Researcher: The target is a DUF2520 domain-containing protein from Mycobacteriales.

Target sequence: RWLPDTPVVPPPDVAAGAELLLLAVPDSELAGLVSGLAATSSVRPGTIVVHTSGANGVGILEPLTQDGCIPLAIHPAMTFTGSDEDISRLPDTCFGITAADEVGYAIGQSLVLEMGGEPFCVREEARVLYHAALAHAGNHLVTVLADALEALRAALRGSELLGQQSVDDHPGGIAERIV

Starting nanobody sequence: QVQLVESGGGLVQAGGSLRLSCAVSGRTYGISAVGWFRQAPGKEREFVATIGWILGNTLYADSVKGRFTISRDTAKNMVFLQMNSLKIEDTALYYCAVAEGVSRDRLRKPDSWDYWGQGTQVTVSS

Predicted starting complex, target first:
């Protein structure tokens, strides 16, 4: 080190006078990480603590909340248009926010908006249902598409030359383009 | 409520510099961005620059990019606009504003902002 009078540039602020700690770990490791941080007093009071689990609200952060941290659960969900549009029309990432109170929610909303996401509220008691709904949609979307493709292929099977004809516009791809 | 007090305006020669300040006070949780807008006589209020309240991400109008720098002193809840290489067309009434719950893609639109200061006049002479 050879810089005797180098000016100290402070880090960019994350929040007005508060630190931000992001816990982006697998669900199975989250509780242990929280307990470890609390046991070592590694997180200062007033720190905004965010985890990204879909299945958990802020209750899992209780050991840190007791030390004066502001807990947030912010889950990146698939962008949802709410319409009949296909997957290619998923414009923005939606983030499910759970907070302990109105102040926490306002902070979480501002964070998501600054990142360019779209925030929505998920209450603590709804986290299990929220997670189950996303798992249900993900599991069944693939099944529905596969079933539709199989049925369309069966309906088209009488055209024995589809996969062997070079004159077709979309041989072998017609069912996939419809679905 | 949120209160905004601008300062630092004045008369400056073309090519000169000026630094505007905005003191943000009152309830500051829920603020997503602080920004600067300007309005020349007979024109609509136009976006100049914003800084995100939590992450500090910045956004600039093309007309000022490279000449203006928005920054913030978090200990004092102050937001600054450093204006360099000023041009006559930068003459305007400059407003500090606060946005609450406004997405990043709407920050360029004045009607998306919730609280406004009274403005500070910047006059650039040739």
């Amino acid at each position: 080190r050879w810089l005797p009078d180098t000016p100290v540039v402070p880090p960019p602020d994350v929040a007005a006078g508060a630190e931000l700690l992001l816990l982006a770990v697998p669900d199975s490791e989250l509780a242990g990480l929280v307990s470890g941080l609390a046991a070592t007093s590694s997180v200062r009071p007033g720190t905004i603590v965010v985890h990204t689990s879909g299945a958990n609200g802020v209750g899992i952060l209780e050991p840190l909340t007791q030390d004066g941290c502001i807990p947030l659960a912010i889950h990146p969900a698939m962008t949802f248009t709410g319409s009949d549009e296909d997957i290619s029309r998923l414009p923005d990432t939606c983030f499910g926010i759970t907070a302990a109170d109105e102040v926490g929610y306002a902070i979480g909303q501002s964070l998501v908006l600054e990142m360019g996401g779209e925030p929505f509220c998920v209450r603590e008691e709804a986290r299990v249902l929220y997670h189950a709904a996303l798992a249900h949609a993900g599991n069944h979307l693939v099944t529905v598409l596969a079933d539709a493709l199989e049925a369309l292929r069966a309906a088209l099977r009488g055209s024995e030359l589809l996969g062997q004809q070079s004159v077709d516009d979309h041989p072998g791809g017609i069912a996939e383009r419809i679905v | 409520q949120v209160q905004l007090v601008e300062s630092g305006g004045g008369l400056v020669q073309a090519g000169g510099s000026l630094r505007l300040s905005c003191a943000v006070s009152g309830r500051t949780y829920g603020i997503s961005a602080v920004g600067w807008f300007r309005q020349a006589p007979g024109k609509e209020r136009e976006f100049v620059a914003t800084i995100g309240w939590i992450l500090g991400n910045t956004l600039y109008a093309d007309s000022v990019k490279g000449r203006f720098t928005i920054s913030r002193d978090t200990a004092k809840n102050m937001v600054f606009l450093q204006m360099n290489s000023l041009k006559i067309e930068d003459t305007a009434l400059y407003y500090c504003a606060v946005a609450e719950g406004v997405s990043r893609d709407r920050l360029r639109k004045p009607d998306s902002w919730d609280y406004w200061g009274q403005g500070t006049q910047v006059t650039v002479s040739s």

Modeller: All structures and binding effects discussed here are inferred by computation, not measured.

Researcher: Numbering each chain sequentially, what does G30L in the nanobody's CDR1 do?

Modeller: Predicted affinity decreases. The backbone of Gly30 hydrogen-bonds to the target's Ser110, whereas the leucine version cannot be placed reliably on the target. Glycine may allow a close approach or a backbone bend that leucine hinders.

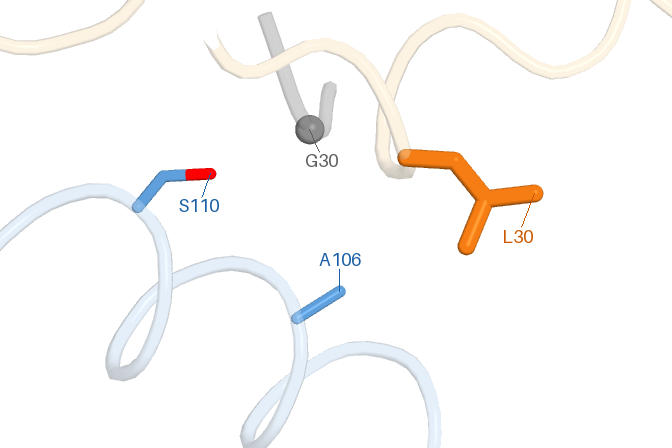
G30L beside target Ala106 and Ser110, with the old side chain in gray, the new one in orange and target residues in blue. These views use one predicted model apiece and draw its polar contacts as dashes; only those that persist from model to model count as bonds in the text.

Researcher: What about S103W, in CDR3?

Modeller: This swap lowers predicted affinity. The binder's Ser103 only grazes target Leu113, and with tryptophan no dependable binding mode emerges. The large ring may be hard to accommodate here.

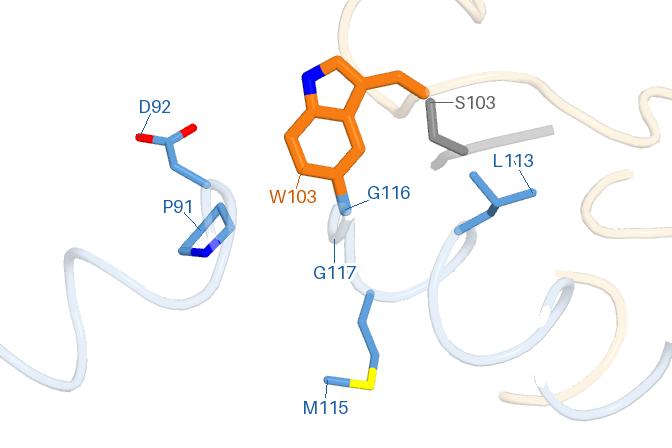
S103W with nearby target residues, including Leu113, Met115 and Gly116.

Researcher: And G101N, in the same loop?

Modeller: Predicted affinity is about the same. Gly101 lightly contacts the target's Gln109 and Leu113, and asparagine extends that faint contact to Ser110. Meanwhile, binder Ser32 stops resting against Ser110, and binder Asn57 loses its backbone hydrogen bond to target Glu114. The swap is not kept.

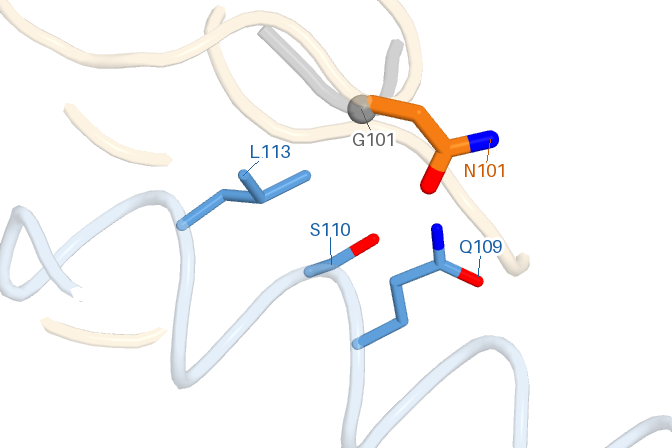
G101N next to target Gln109, Ser110 and Leu113.

Researcher: How does Y29G in CDR1 fare?

Modeller: There is a large decrease in predicted affinity. Tyr29 lies against Val103 and Ala106 on a target helix, and the glycine candidate has no trustworthy placement. Removing the ring probably takes away a useful cover for those small nonpolar side chains, and it may also loosen the loop.

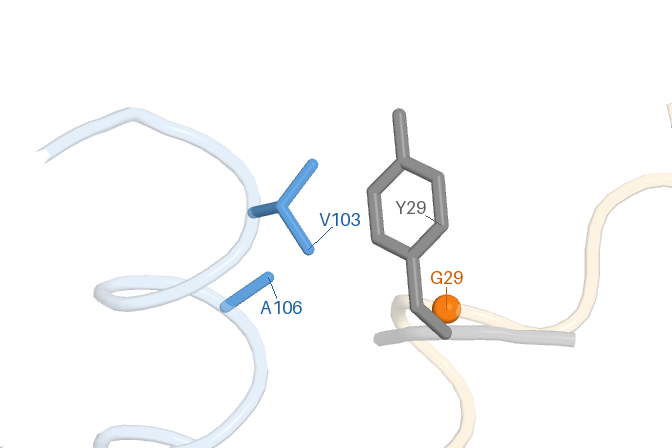
Y29G laid onto the earlier design's pose, with target Val103 and Ala106.

Researcher: What happens with S103A?

Modeller: Predicted affinity holds steady. Alanine brushes target Leu113 just as serine does, so the hydroxyl appears to contribute little. The starting design remains the current lead.

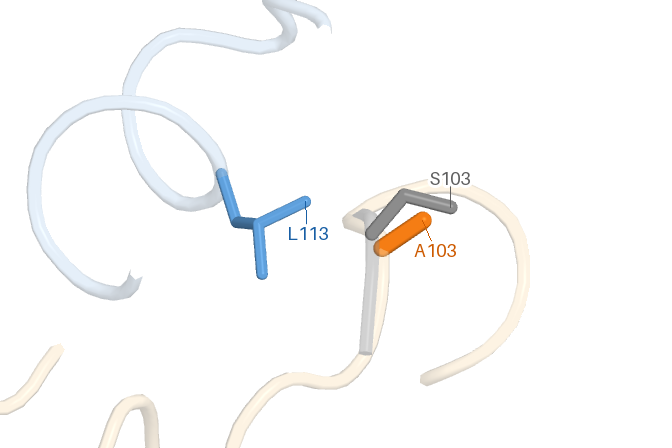
S103A beside target Leu113.

Researcher: And R104W, one residue along in CDR3?

Modeller: Predicted affinity increases, and this candidate becomes the current lead. Arg104 makes only glancing contact with the target's Leu113, Glu114 and Gly116, while Trp104 settles against Glu114. Arginine might seem the natural partner for glutamate, but a broad, rigid ring can lie along its nonpolar stem, which may be worth more here. The gain comes even though binder Gly30 loses its hydrogen bond to target Ser110.

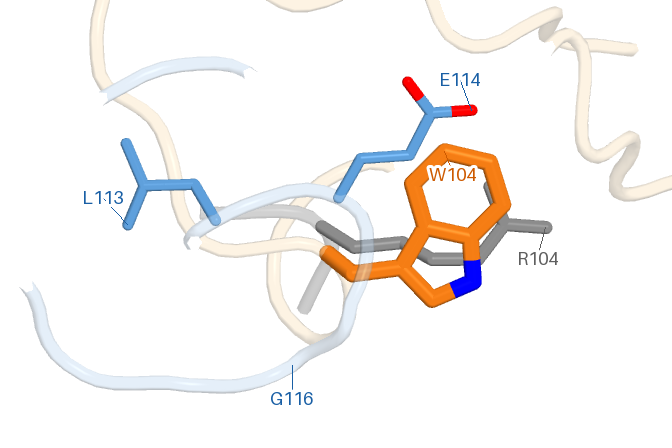
R104W with target Leu113, Glu114 and Gly116.

Researcher: With Trp104 carried forward, what does L55D in CDR2 do?

Modeller: It decreases predicted affinity sharply. Leu55 nestles against the target's Leu111 and Glu114, and its backbone hydrogen-bonds to Glu114. With aspartate, no convincing complex forms in the prediction. A negative charge is probably unwelcome between a hydrophobic leucine and another acid.

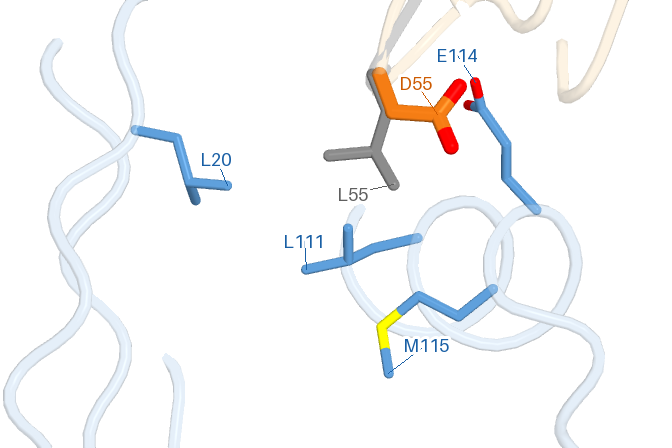
L55D laid onto the earlier design's pose, with target Leu20, Leu111, Glu114 and Met115.

Researcher: How about S103P?

Modeller: There is no real change in predicted affinity. Proline keeps the same marginal contact with target Leu113. Together with the alanine and tryptophan results, this suggests that the position accepts compact residues without rewarding them. Serine stays.

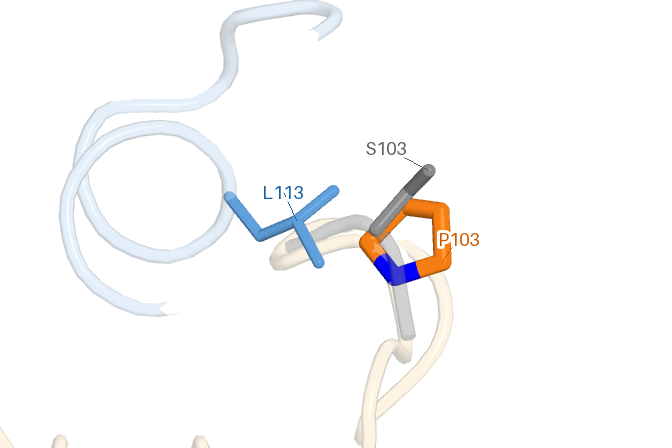
S103P beside target Leu113.

Researcher: What comes of N57Y, in CDR2?

Modeller: Predicted affinity decreases greatly. In the current lead, Asn57 sits against target Glu114 and hydrogen-bonds to it through the backbone. Tyrosine only skims that glutamate, and binder Trp104 loses its packing there too. The bulkier ring seems to disturb how both loops meet Glu114, so a side-chain swap can cost even a backbone bond.

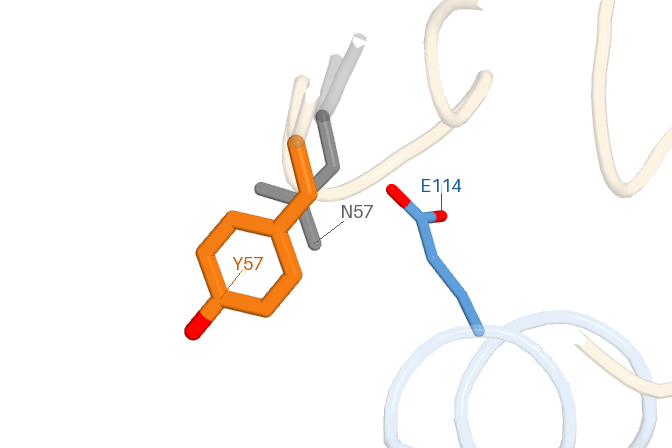
N57Y next to target Glu114.

Researcher: And D105N, in CDR3?

Modeller: This leaves predicted affinity essentially unchanged. Neither aspartate nor asparagine makes lasting contact with the target, so the charge here seems to matter little. Asp105 is retained.

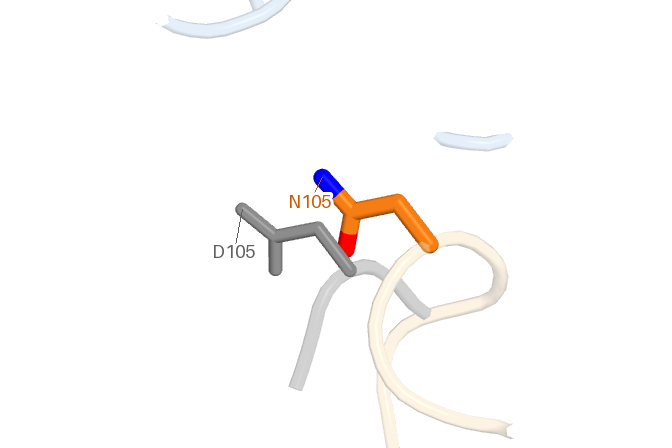
D105N, with no target residue close enough to be drawn.

Researcher: What about D111E, farther along that loop?

Modeller: Again, predicted affinity stays level. The binder's Asp111 has no persistent partner on the target, and glutamate, with the same charge and one more carbon, finds none either. The current lead stands.

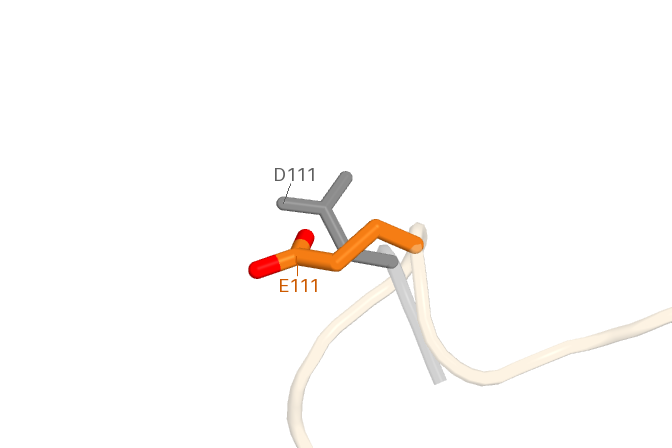
D111E, with no target residue near enough to show.

Researcher: How does G52K in CDR2 turn out?

Modeller: The decrease in predicted affinity is large. Gly52 just reaches target Glu114, and the lysine candidate has no reliable docked position. Although lysine could in principle pair with glutamate, binder residues 53 to 57 already hold that residue through their backbone. A long side chain may crowd this arrangement or reshape the loop.

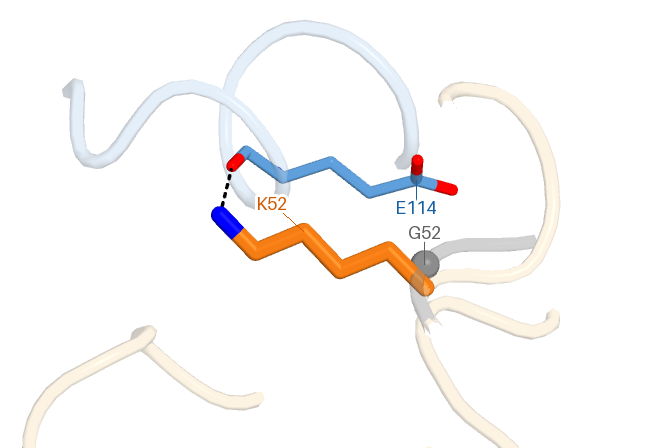
G52K beside target Glu114.

Researcher: What does Y29G do now that Trp104 is present?

Modeller: Predicted affinity decreases here too, though by a smaller margin than before. Tyrosine's packing against target Val103 and Ala106 gives way to faint contacts with Pro12, Ala106 and Ile107. The ring appears useful in both backgrounds, so Tyr29 stays.

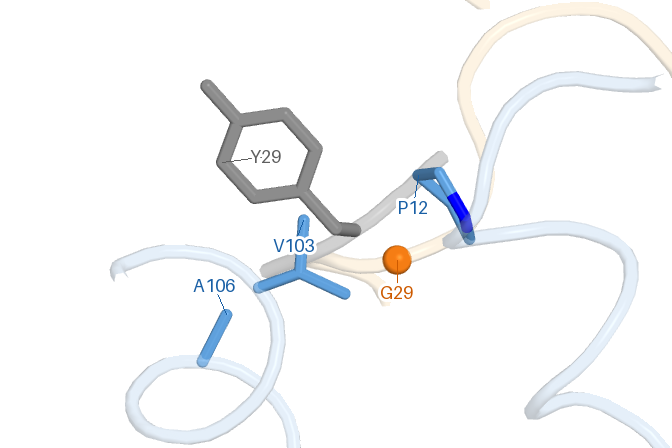
Y29G with target Pro12, Val103 and Ala106.

Researcher: And L55K?

Modeller: It brings a steep decrease in predicted affinity. Where leucine fits against target Leu111 and Glu114, lysine leaves the binding mode uncertain. Both charges fare badly at this position, so repulsion from Glu114 cannot be the whole explanation. The site more likely needs a well-fitting nonpolar side chain.

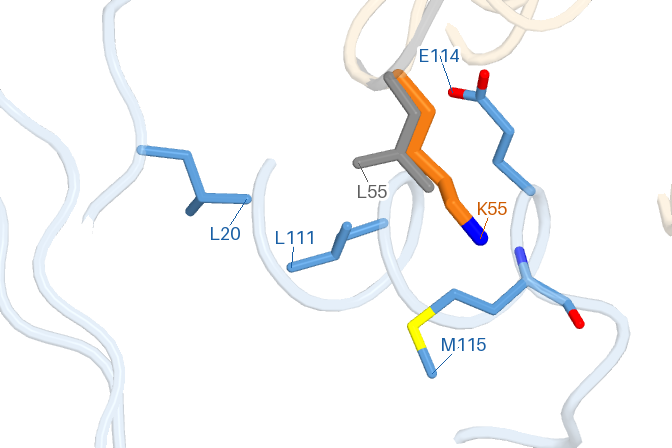
L55K laid onto the earlier design's pose, with target Leu20, Leu111, Glu114 and Met115.

Researcher: What about valine there, L55V?

Modeller: Predicted affinity decreases. Valine preserves both the backbone hydrogen bond and the packing with target Glu114, but loses Leu111. Binder Gly30 regains its bond to target Ser110, which does not make up the difference. Valine is probably too short to do leucine's job.

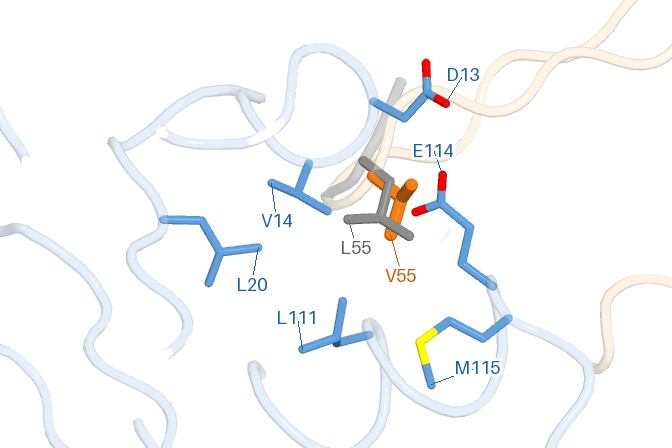
L55V among target residues including Leu20, Leu111, Glu114 and Met115.

Researcher: And L55P?

Modeller: With proline, predicted affinity decreases drastically, and the complex cannot be modelled with confidence. Proline lacks leucine's reach toward target Leu111, and it has no backbone NH to donate to Glu114. Either loss could matter, as could its constraint on the loop's shape.

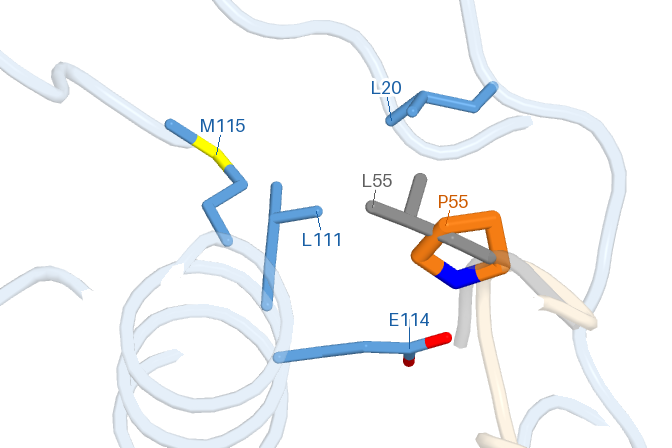
L55P laid onto the earlier design's pose, with target Leu20, Leu111, Glu114 and Met115.

Researcher: How does L55M compare with the current lead?

Modeller: Its predicted affinity is far lower. Methionine keeps leucine's contacts with target Leu111 and Glu114, including the backbone bond, and adds Met115, but the binder shifts on the target. The contacts alone do not explain the decrease. Perhaps the longer, unbranched chain fits only in a poorer orientation, which would mean that shape matters as well as hydrophobicity. Leu55 remains.

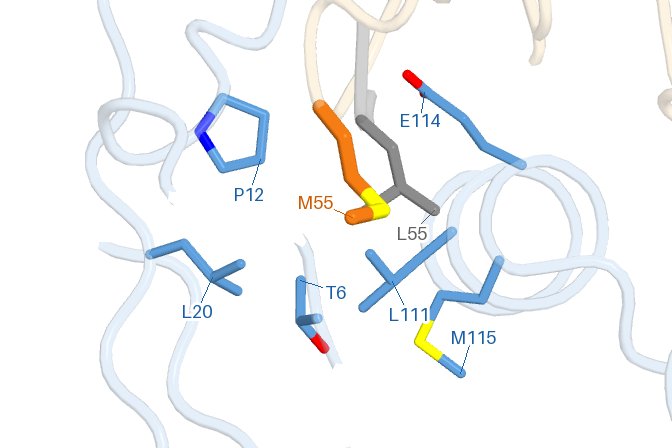
L55M among target residues including Leu111, Glu114 and Met115.

Researcher: What does S32V in CDR1 do?

Modeller: Predicted affinity increases greatly, making this candidate the current lead. Ser32 rests only against target Ser110, whereas Val32 also presses against Leu113 and Glu114. Binder Gly30 recovers its backbone hydrogen bond to Ser110 as well. Valine's two methyl groups plausibly fill space along this helix face that the smaller, polar serine leaves open.

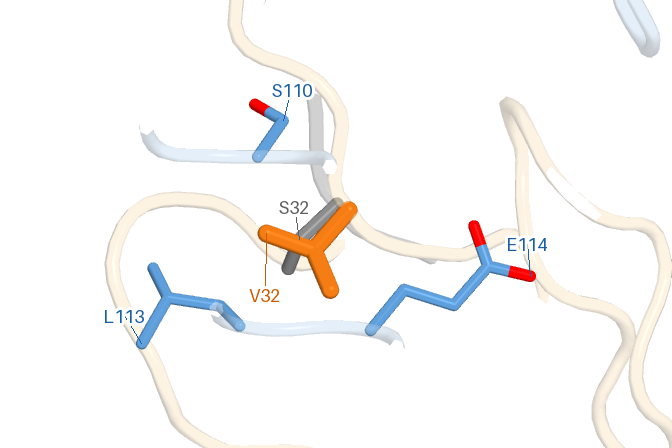
S32V with target Ser110, Leu113 and Glu114.

Researcher: Which design is best overall?

Modeller: The one carrying S32V+R104W. Its predicted affinity is far above that of the starting nanobody, although confidence in its modelled interface is only moderate.

Final sequence: QVQLVESGGGLVQAGGSLRLSCAVSGRTYGIVAVGWFRQAPGKEREFVATIGWILGNTLYADSVKGRFTISRDTAKNMVFLQMNSLKIEDTALYYCAVAEGVSWDRLRKPDSWDYWGQGTQVTVSS

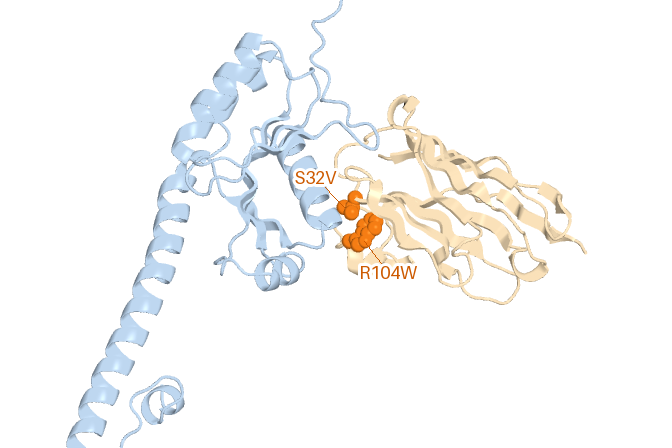
The whole final complex, with the target in pale blue, the binder in pale orange and the side chains that differ from the start as orange spheres.

Researcher: So what does this target want from a binder?

Modeller: The predictions favor close coverage of the target's helical surface from Val103 to Glu114, with hydrogen bonds supplied largely by the binder's backbone. Target Glu114 is the hub, bonding to the backbone of binder residues 53 to 57, while target Ser110 bonds to that of Gly30 and Ile31. Gly30, Gly52 and Asn57 are best kept, since the larger replacements tried all lower predicted affinity.

Around those bonds, the predictions favor nonpolar side chains of the right shape. Tyr29 covers target Val103, Ala106 and Ile107. Val32 fits against Ser110, Leu113 and Glu114. Leu55 reaches Leu111 and outperforms every alternative tried. Trp104 lies against Glu114 and, in the final model, adds a backbone-to-backbone bond with Leu113.

Other contacts are present but untested by swaps. Binder Ile54 meets target Ile107, Ser110 and Leu111, and binder Thr28, Trp53, Thr74 and Asn77 engage the target loop from Val14 to Gly17.

The modest swaps at binder positions 101, 103, 105 and 111 offer no predicted gain. The changes to avoid are removing the ring at 29, putting a bulky ring at 57 or 103, disturbing the leucine at 55, and placing lysine at 52 or 55 simply because the target's glutamate is near.